Our target is an HPr family phosphocarrier from Bacillota, a small protein of the kind that relays phosphoryl groups during bacterial sugar uptake.

Here is its sequence: MIVRELEVLNELGFHSRVACRITRSAGEFQSSVHVKKNGQSFDLKNVTGVMMANAKHGDVVTVEIEGPDEEAAAAAMEKLFAEKFGER

The site is a mostly helical surface, and we approach it with an 89-residue minibinder.

Here is the starting design: SKKKLKQEVDDALVDLLDEAVESGMSDDDIDEILDSFAFLILAGKYEEKTIKKLKKIGKKISSGNYSKKLRDAFKKMARLVDEFLEANQ

Predicted complex (target, then binder):
Amino acid sequence: MIVRELEVLNELGFHSRVACRITRSAGEFQSSVHVKKNGQSFDLKNVTGVMMANAKHGDVVTVEIEGPDEEAAAAAMEKLFAEKFGER
Amino acid sequence: SKKKLKQEVDDALVDLLDEAVESGMSDDDIDEILDSFAFLILAGKYEEKTIKKLKKIGKKISSGNYSKKLRDAFKKMARLVDEFLEANQ
């Protein structure tokens, strides 16, 4: 299992378009990908799961990745967050 | 099943995003569409203002200079959301 602390850098945070982009990226991997926030776990392979996490600009979220391709999945999540999900 | 329908709804949202981007739709229009559908899914019930907005958007997509693939993705998304909301009542 890989655990990463990732900052939400885009202005709008985890809104619907970002949720779709996260879900697309996470869905490429066999590993589970979850955000832990406020004692709850949210599945990043699920658009409504991402939106329910409701992360805002400036939030630091705990991303847990576990599975056969967890290193690639973690690298993909790190890149996606660092690139602001392709947004401002 | 409810789980299968939710997965179909999520897949349709992602497909709708892809088709909207490929059709050259503005970010603001894309956000309005996705936020409106996502709002209904998260609320789990019909909401009149949001449904009226989506009907207006549907007419714009059908009469505008957008691809058939985008129109089909929008119609599929609308059908799946309707089924999802009825299953949640």

On the target, helices supply S16, R17, C20, R21, T23, R24, V47, T48 and M51, and loops add H15, K45 and N46. The binder faces this surface with its first two helices. All the structures and binding outcomes we discuss are computational estimates, and none has been measured. Each candidate is made from the current lead and compared with it, beginning with the starting design.

Our first candidate is I30V, in the binder's second helix, and predicted affinity is essentially unchanged. Isoleucine only grazes the target's R17, whereas the smaller valine rests against it. The binder also gains a backbone hydrogen bond to R17 and loses one to the target's S16, so these shifts may cancel. We keep the starting design.

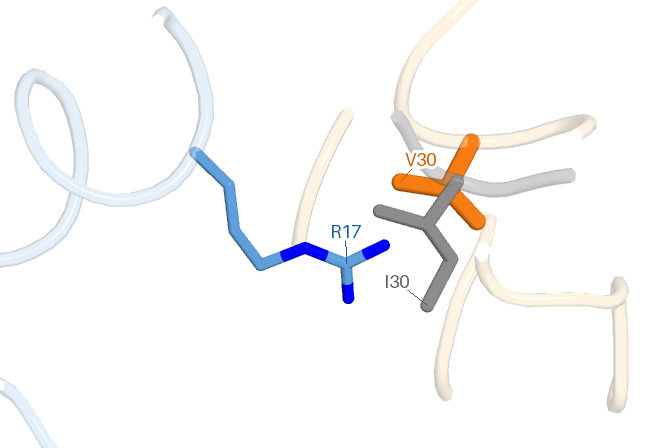
The binder's I30V edit beside target R17, with the old side chain in gray, the new one in orange and the target in blue. Here and below, any dashes link polar atoms that lie close in one sampled model; the text goes by what most predictions agree on, which may be fewer bonds.

Further along that helix we try A38D, and predicted affinity falls. Alanine touches the target's M51, but with aspartate the binder cannot be placed with confidence. A likely reason is the cost of taking a charge out of water and setting it against a nonpolar methionine.

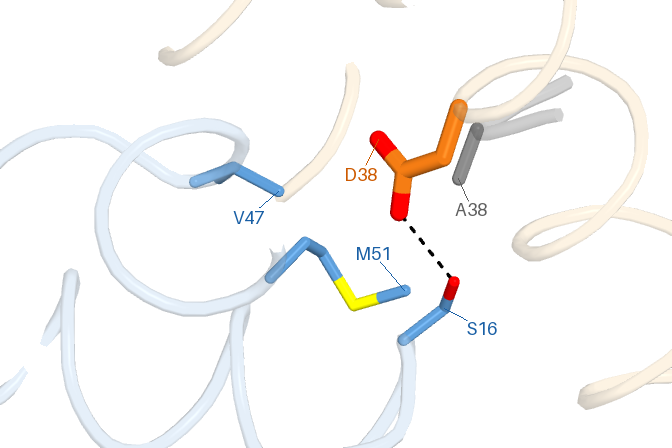
The binder's A38D edit with target S16, V47 and M51.

K6G, in the first helix, is predicted to be harmless. Lysine makes a hydrogen bond to the target's T48, while glycine has no consistent contact with the target. That bond appears dispensable, but removing it offers no advantage, so the lysine stays.

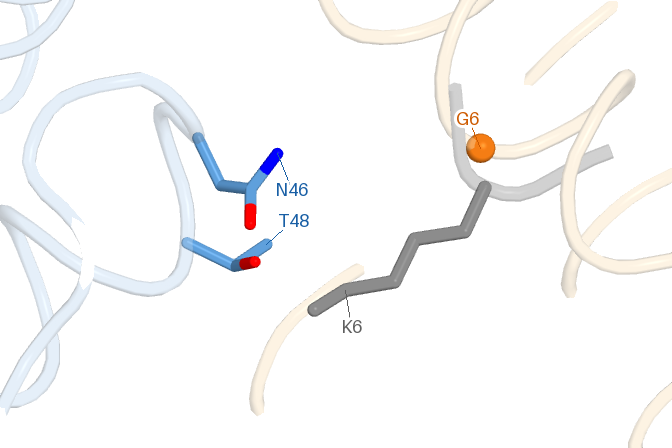
The binder's K6G edit near target N46 and T48.

With D31L, in the second helix, the modelled interface deteriorates sharply. Aspartate forms a salt bridge with the target's R17, and the leucine version has no reliable binding orientation. Leucine is similar in shape but offers neither charge nor side-chain hydrogen bonds, which probably makes it a poor neighbour for the polar tip of arginine.

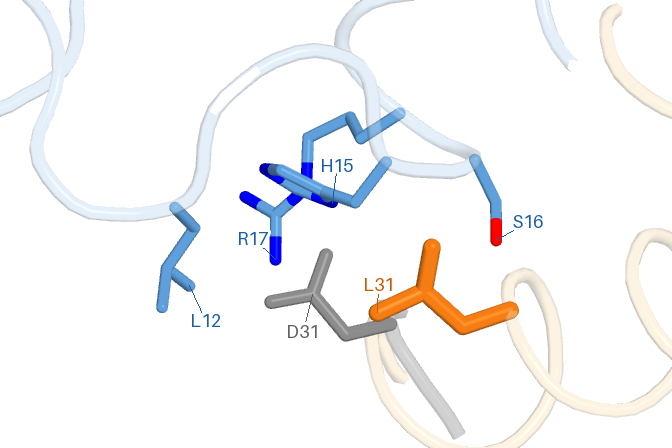
The binder's D31L edit among target L12, H15, S16 and R17.

One turn along comes the opposite exchange, L34D, and predicted affinity decreases greatly. Leucine lies against the target's S16 and R17; with aspartate, the arrangement of the complex becomes uncertain. You might expect an acid to suit a nearby arginine, but arginine also has a hydrocarbon stem, and this position seems to depend on nonpolar packing.

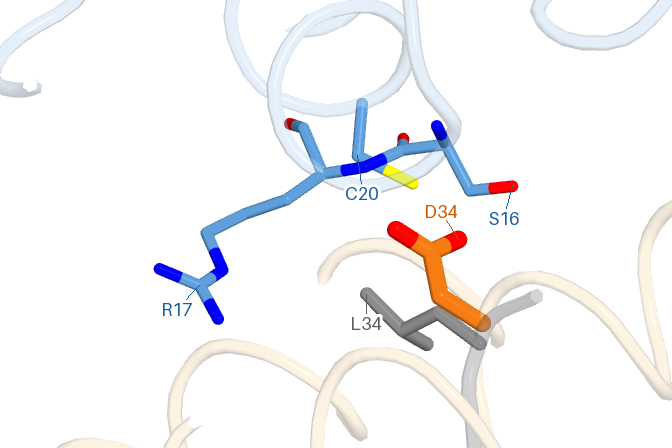
The binder's L34D edit beside target S16, R17 and C20.

Back in the first helix, L13K is predicted to be very harmful. Leucine meets the target's V47 in a simple hydrophobic pairing, and lysine leaves us without a trustworthy model of the complex. Presumably its charge would be partly buried against a valine that cannot compensate for it.

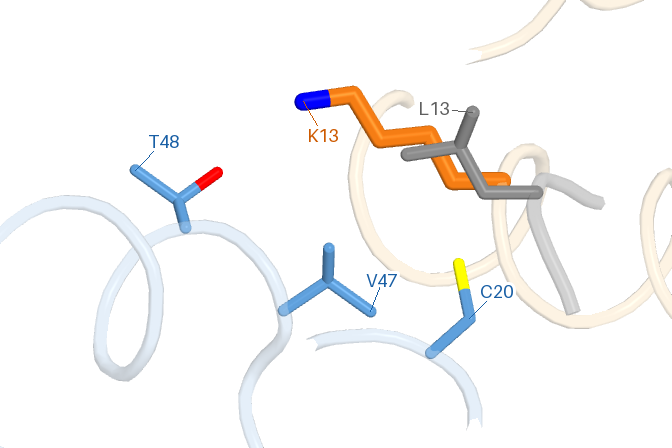
The binder's L13K edit with target C20, V47 and T48.

Next is A38L, in the second helix, and predicted affinity rises substantially. Where alanine reaches only the target's M51, leucine reaches S16 and V47 as well. The larger nonpolar side chain seems to fill space that alanine leaves open, outweighing contacts lost elsewhere, including binder L17 with target C20 and binder I41 with target T48. This candidate becomes the current lead.

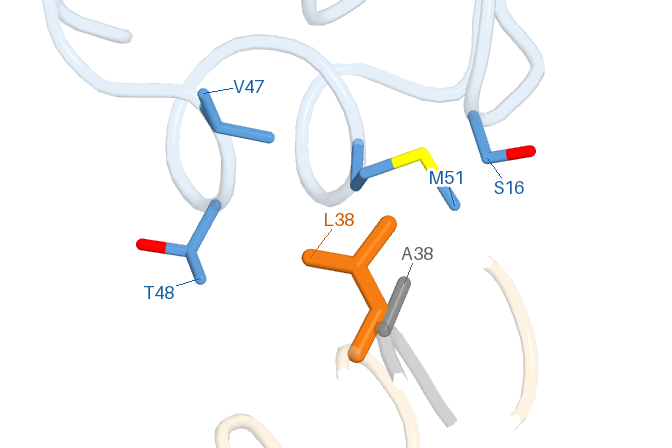
The binder's A38L edit among target S16, V47, T48 and M51.

On that background, D31S leaves predicted affinity about level. The salt bridge to the target's R17 gives way to a hydrogen bond from serine, and binder D10 loses its bond to the backbone of target V47. A small polar group can apparently stand in for the charge at this position. With no clear gain, we retain aspartate.

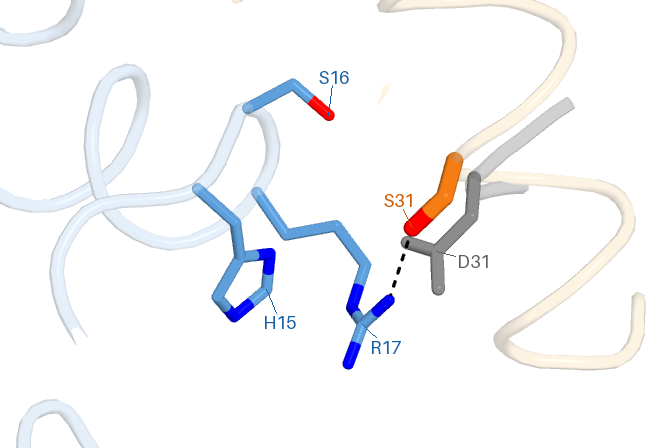
The binder's D31S edit near target H15, S16 and R17.

Now consider L34W, for which the modelled interface deteriorates severely. Tryptophan keeps leucine's contact with the target's S16 and extends to C20, V47 and M51, but it leaves R17. The binder's D27 and I30 stop packing against that arginine too. The bulky ring may shift the second helix, so touching more of the target need not mean fitting it better.

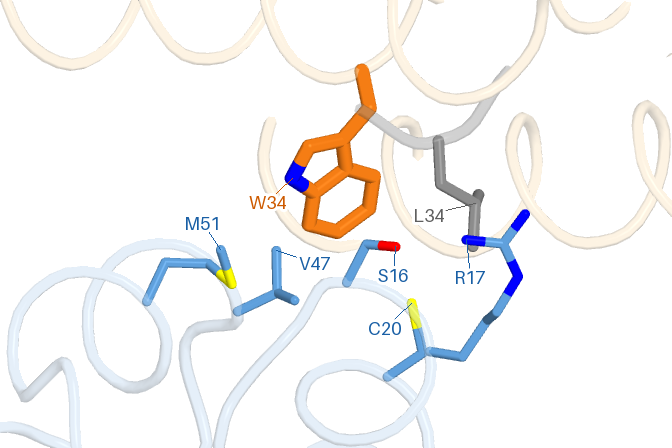
The binder's L34W edit with target S16, R17, C20, V47 and M51.

Near the beginning of the second helix, D27Q makes predicted affinity decrease. Glutamine still lies against the target's R17, but being neutral, it cannot preserve aspartate's salt bridge. Binder L17 regains contact with target C20, which is evidently not enough. Here the negative charge itself seems to matter.

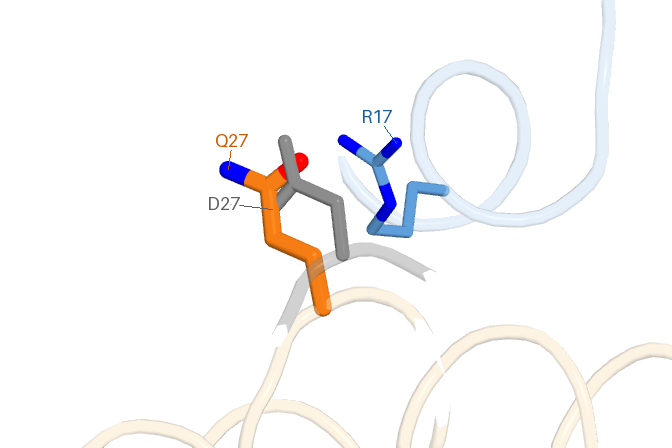
The binder's D27Q edit beside target R17.

D31R reverses the charge one turn away, and predicted affinity falls steeply. The salt bridge to the target's R17 disappears, the new arginine finds no stable partner on the target, and binder D27 and I30 lose their packing against R17. Repulsion between positive charges, along with the added length, is a plausible cause.

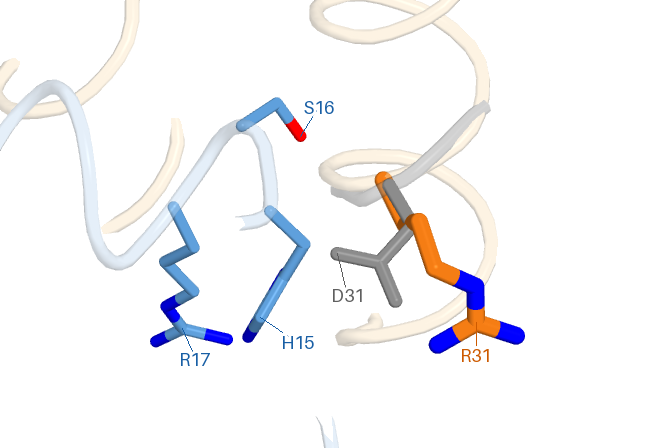
The binder's D31R edit with target H15, S16 and R17.

D31E preserves the charge, and it is predicted to be strongly harmful. Glutamate, longer by one methylene, hydrogen-bonds to the target's H15 and S16 instead of pairing with R17. Binder D10 also loses its bond to target V47, although that happens with serine without a penalty. Taken together, the variants suggest that binder position 31 needs a short polar side chain able to engage R17.

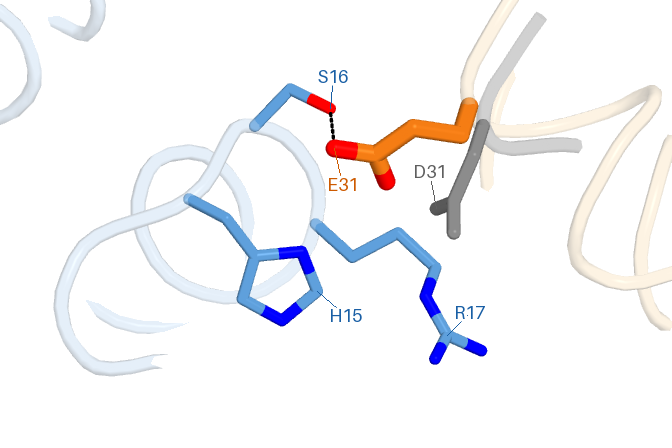
The binder's D31E edit alongside target H15, S16 and R17.

We return to the first helix with L17H, and the modelled interface improves greatly. In the current lead, leucine contacts only the target's R17, whereas histidine also meets C20. Binder V14 picks up target T23 and binder L34 picks up C20, though binder D10 lets go of target V47. The flat, polar ring may suit the space beside arginine and let its neighbours settle closer. We carry L17H forward with A38L.

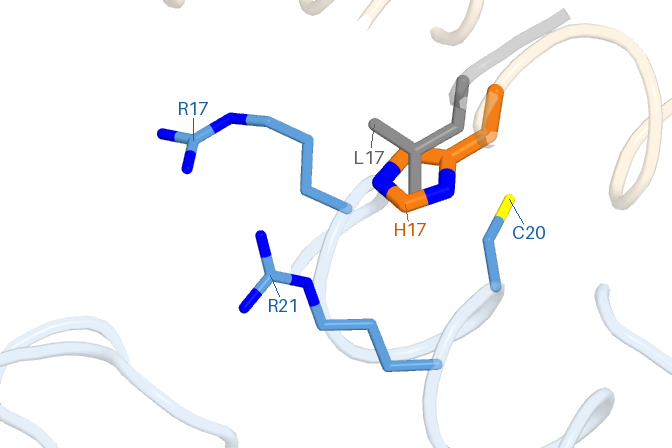
The binder's L17H edit near target R17, C20 and R21.

A turn earlier in that helix, V14T brings a large decrease in predicted affinity. Valine sits against the target's T23 and R24, while threonine sits against C20 and T23. Elsewhere, binder H17 gains target R21 and binder L42 loses target M52. Exchanging a methyl for a hydroxyl may bury a polar group without a partner, though the contacts alone hardly explain so large an effect.

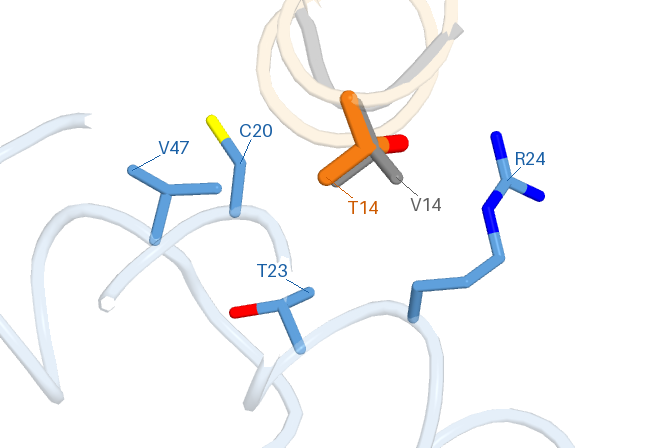
The binder's V14T edit among target C20, T23, R24 and V47.

Next door, D15N is predicted to be harmful. In the current lead, this aspartate forms a salt bridge with the target's R24, and asparagine scarcely reaches that residue. The contact between binder L42 and target M52 also goes. Because the two side chains are nearly the same size, the missing charge is the likeliest explanation.

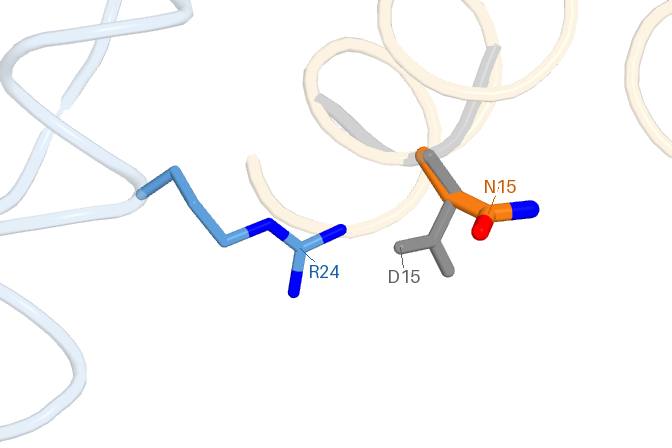
The binder's D15N edit beside target R24.

With I30Q, in the second helix, predicted affinity holds roughly steady. Glutamine rests on the target's R17 just as isoleucine does in the current lead, and binder H17 adds contact with target R21. Together with the earlier valine, this suggests a tolerant position. Isoleucine stays.

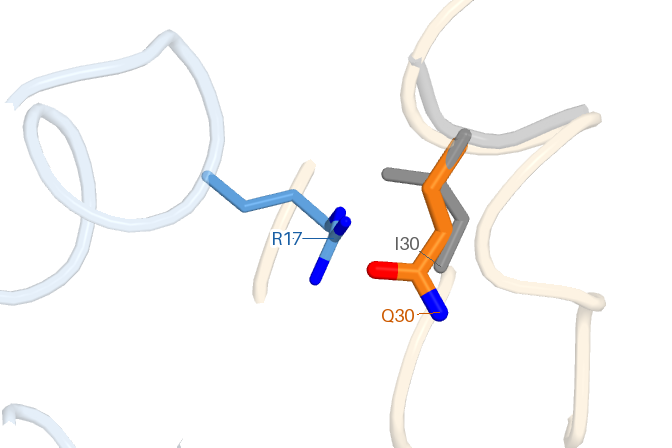
The binder's I30Q edit next to target R17.

In the same helix we try L34F, and the modelled interface deteriorates. Leucine contacts the target's S16, R17 and C20; phenylalanine keeps S16 but trades the others for V47 and M51. Binder I30 comes away from R17, while binder D35 and L38 lose contacts with S16. As with tryptophan, an aromatic ring appears to disturb how this helix sits.

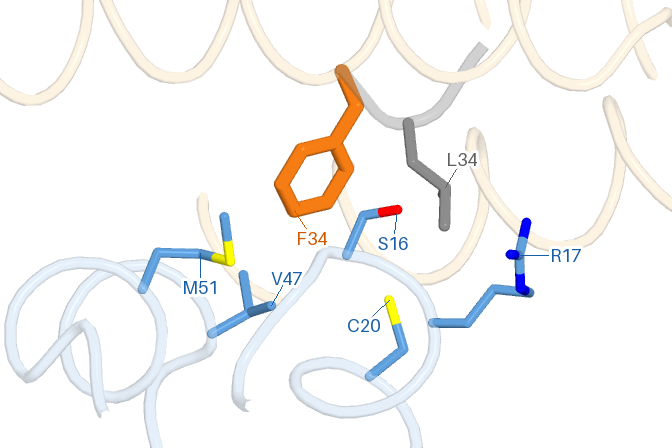
The binder's L34F edit among target S16, R17, C20, V47 and M51.

D10N turns an acid in the first helix into an amide, and predicted affinity increases. Aspartate leans on the target's N46, whereas asparagine hydrogen-bonds to the backbone of target K45 and V47. An amide can both donate and accept hydrogen bonds, which probably suits this stretch of backbone. The gain comes despite binder K6 losing target T48 and binder L42 losing target M52, and we keep the edit.

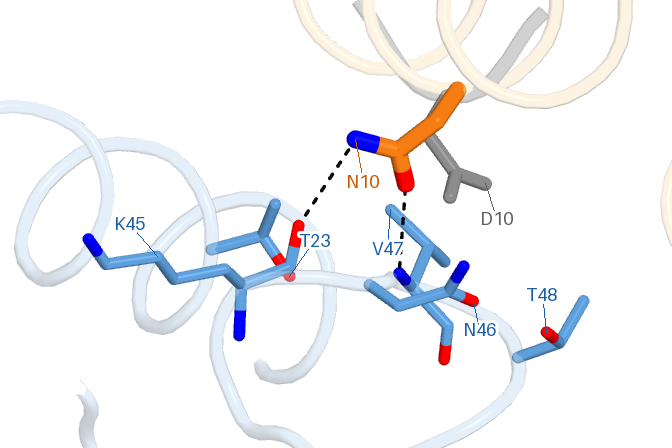
The binder's D10N edit with target T23, K45, N46, V47 and T48.

That makes D10N/L17H/A38L our best design overall. Its interface is modelled with confidence, and its predicted affinity is far higher than that of the starting design.

Here is its sequence: SKKKLKQEVNDALVDLHDEAVESGMSDDDIDEILDSFLFLILAGKYEEKTIKKLKKIGKKISSGNYSKKLRDAFKKMARLVDEFLEANQ

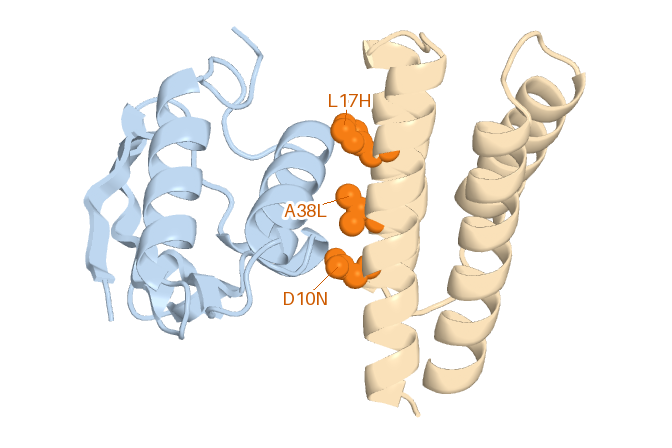
The whole final complex, with the target in pale blue, the binder in pale orange and the side chains changed by D10N/L17H/A38L as orange spheres.

So what does this target want from a binder? The predictions favor a nonpolar centre, with leucines at binder positions 13, 34 and 38 covering the target surface from S16 and C20 across to V47 and M51, and valine at binder position 14 against target T23 and R24. Size seems to matter locally: position 38 benefits from growing to leucine, while position 34 prefers leucine to either aromatic tried. Nearby, they favor histidine at binder position 17 against target R17 and C20, and asparagine at binder position 10 along the backbone of target K45 and V47.

Around that centre, the predictions favor partners for the target's arginines. Target R17 is served by aspartate at binder position 27 and by a short polar residue, aspartate or serine, at 31. Target R24 pairs with binder D15 and D18, although D18 is untested, as are the binder's other contacting residues D35 and L42. Binder positions 6 and 30 appear forgiving. The things to avoid in the binder, on these predictions, are charges in the nonpolar centre, threonine at 14, aromatic bulk at 34, neutral amides at 15 or 27, and a long or hydrophobic side chain at 31.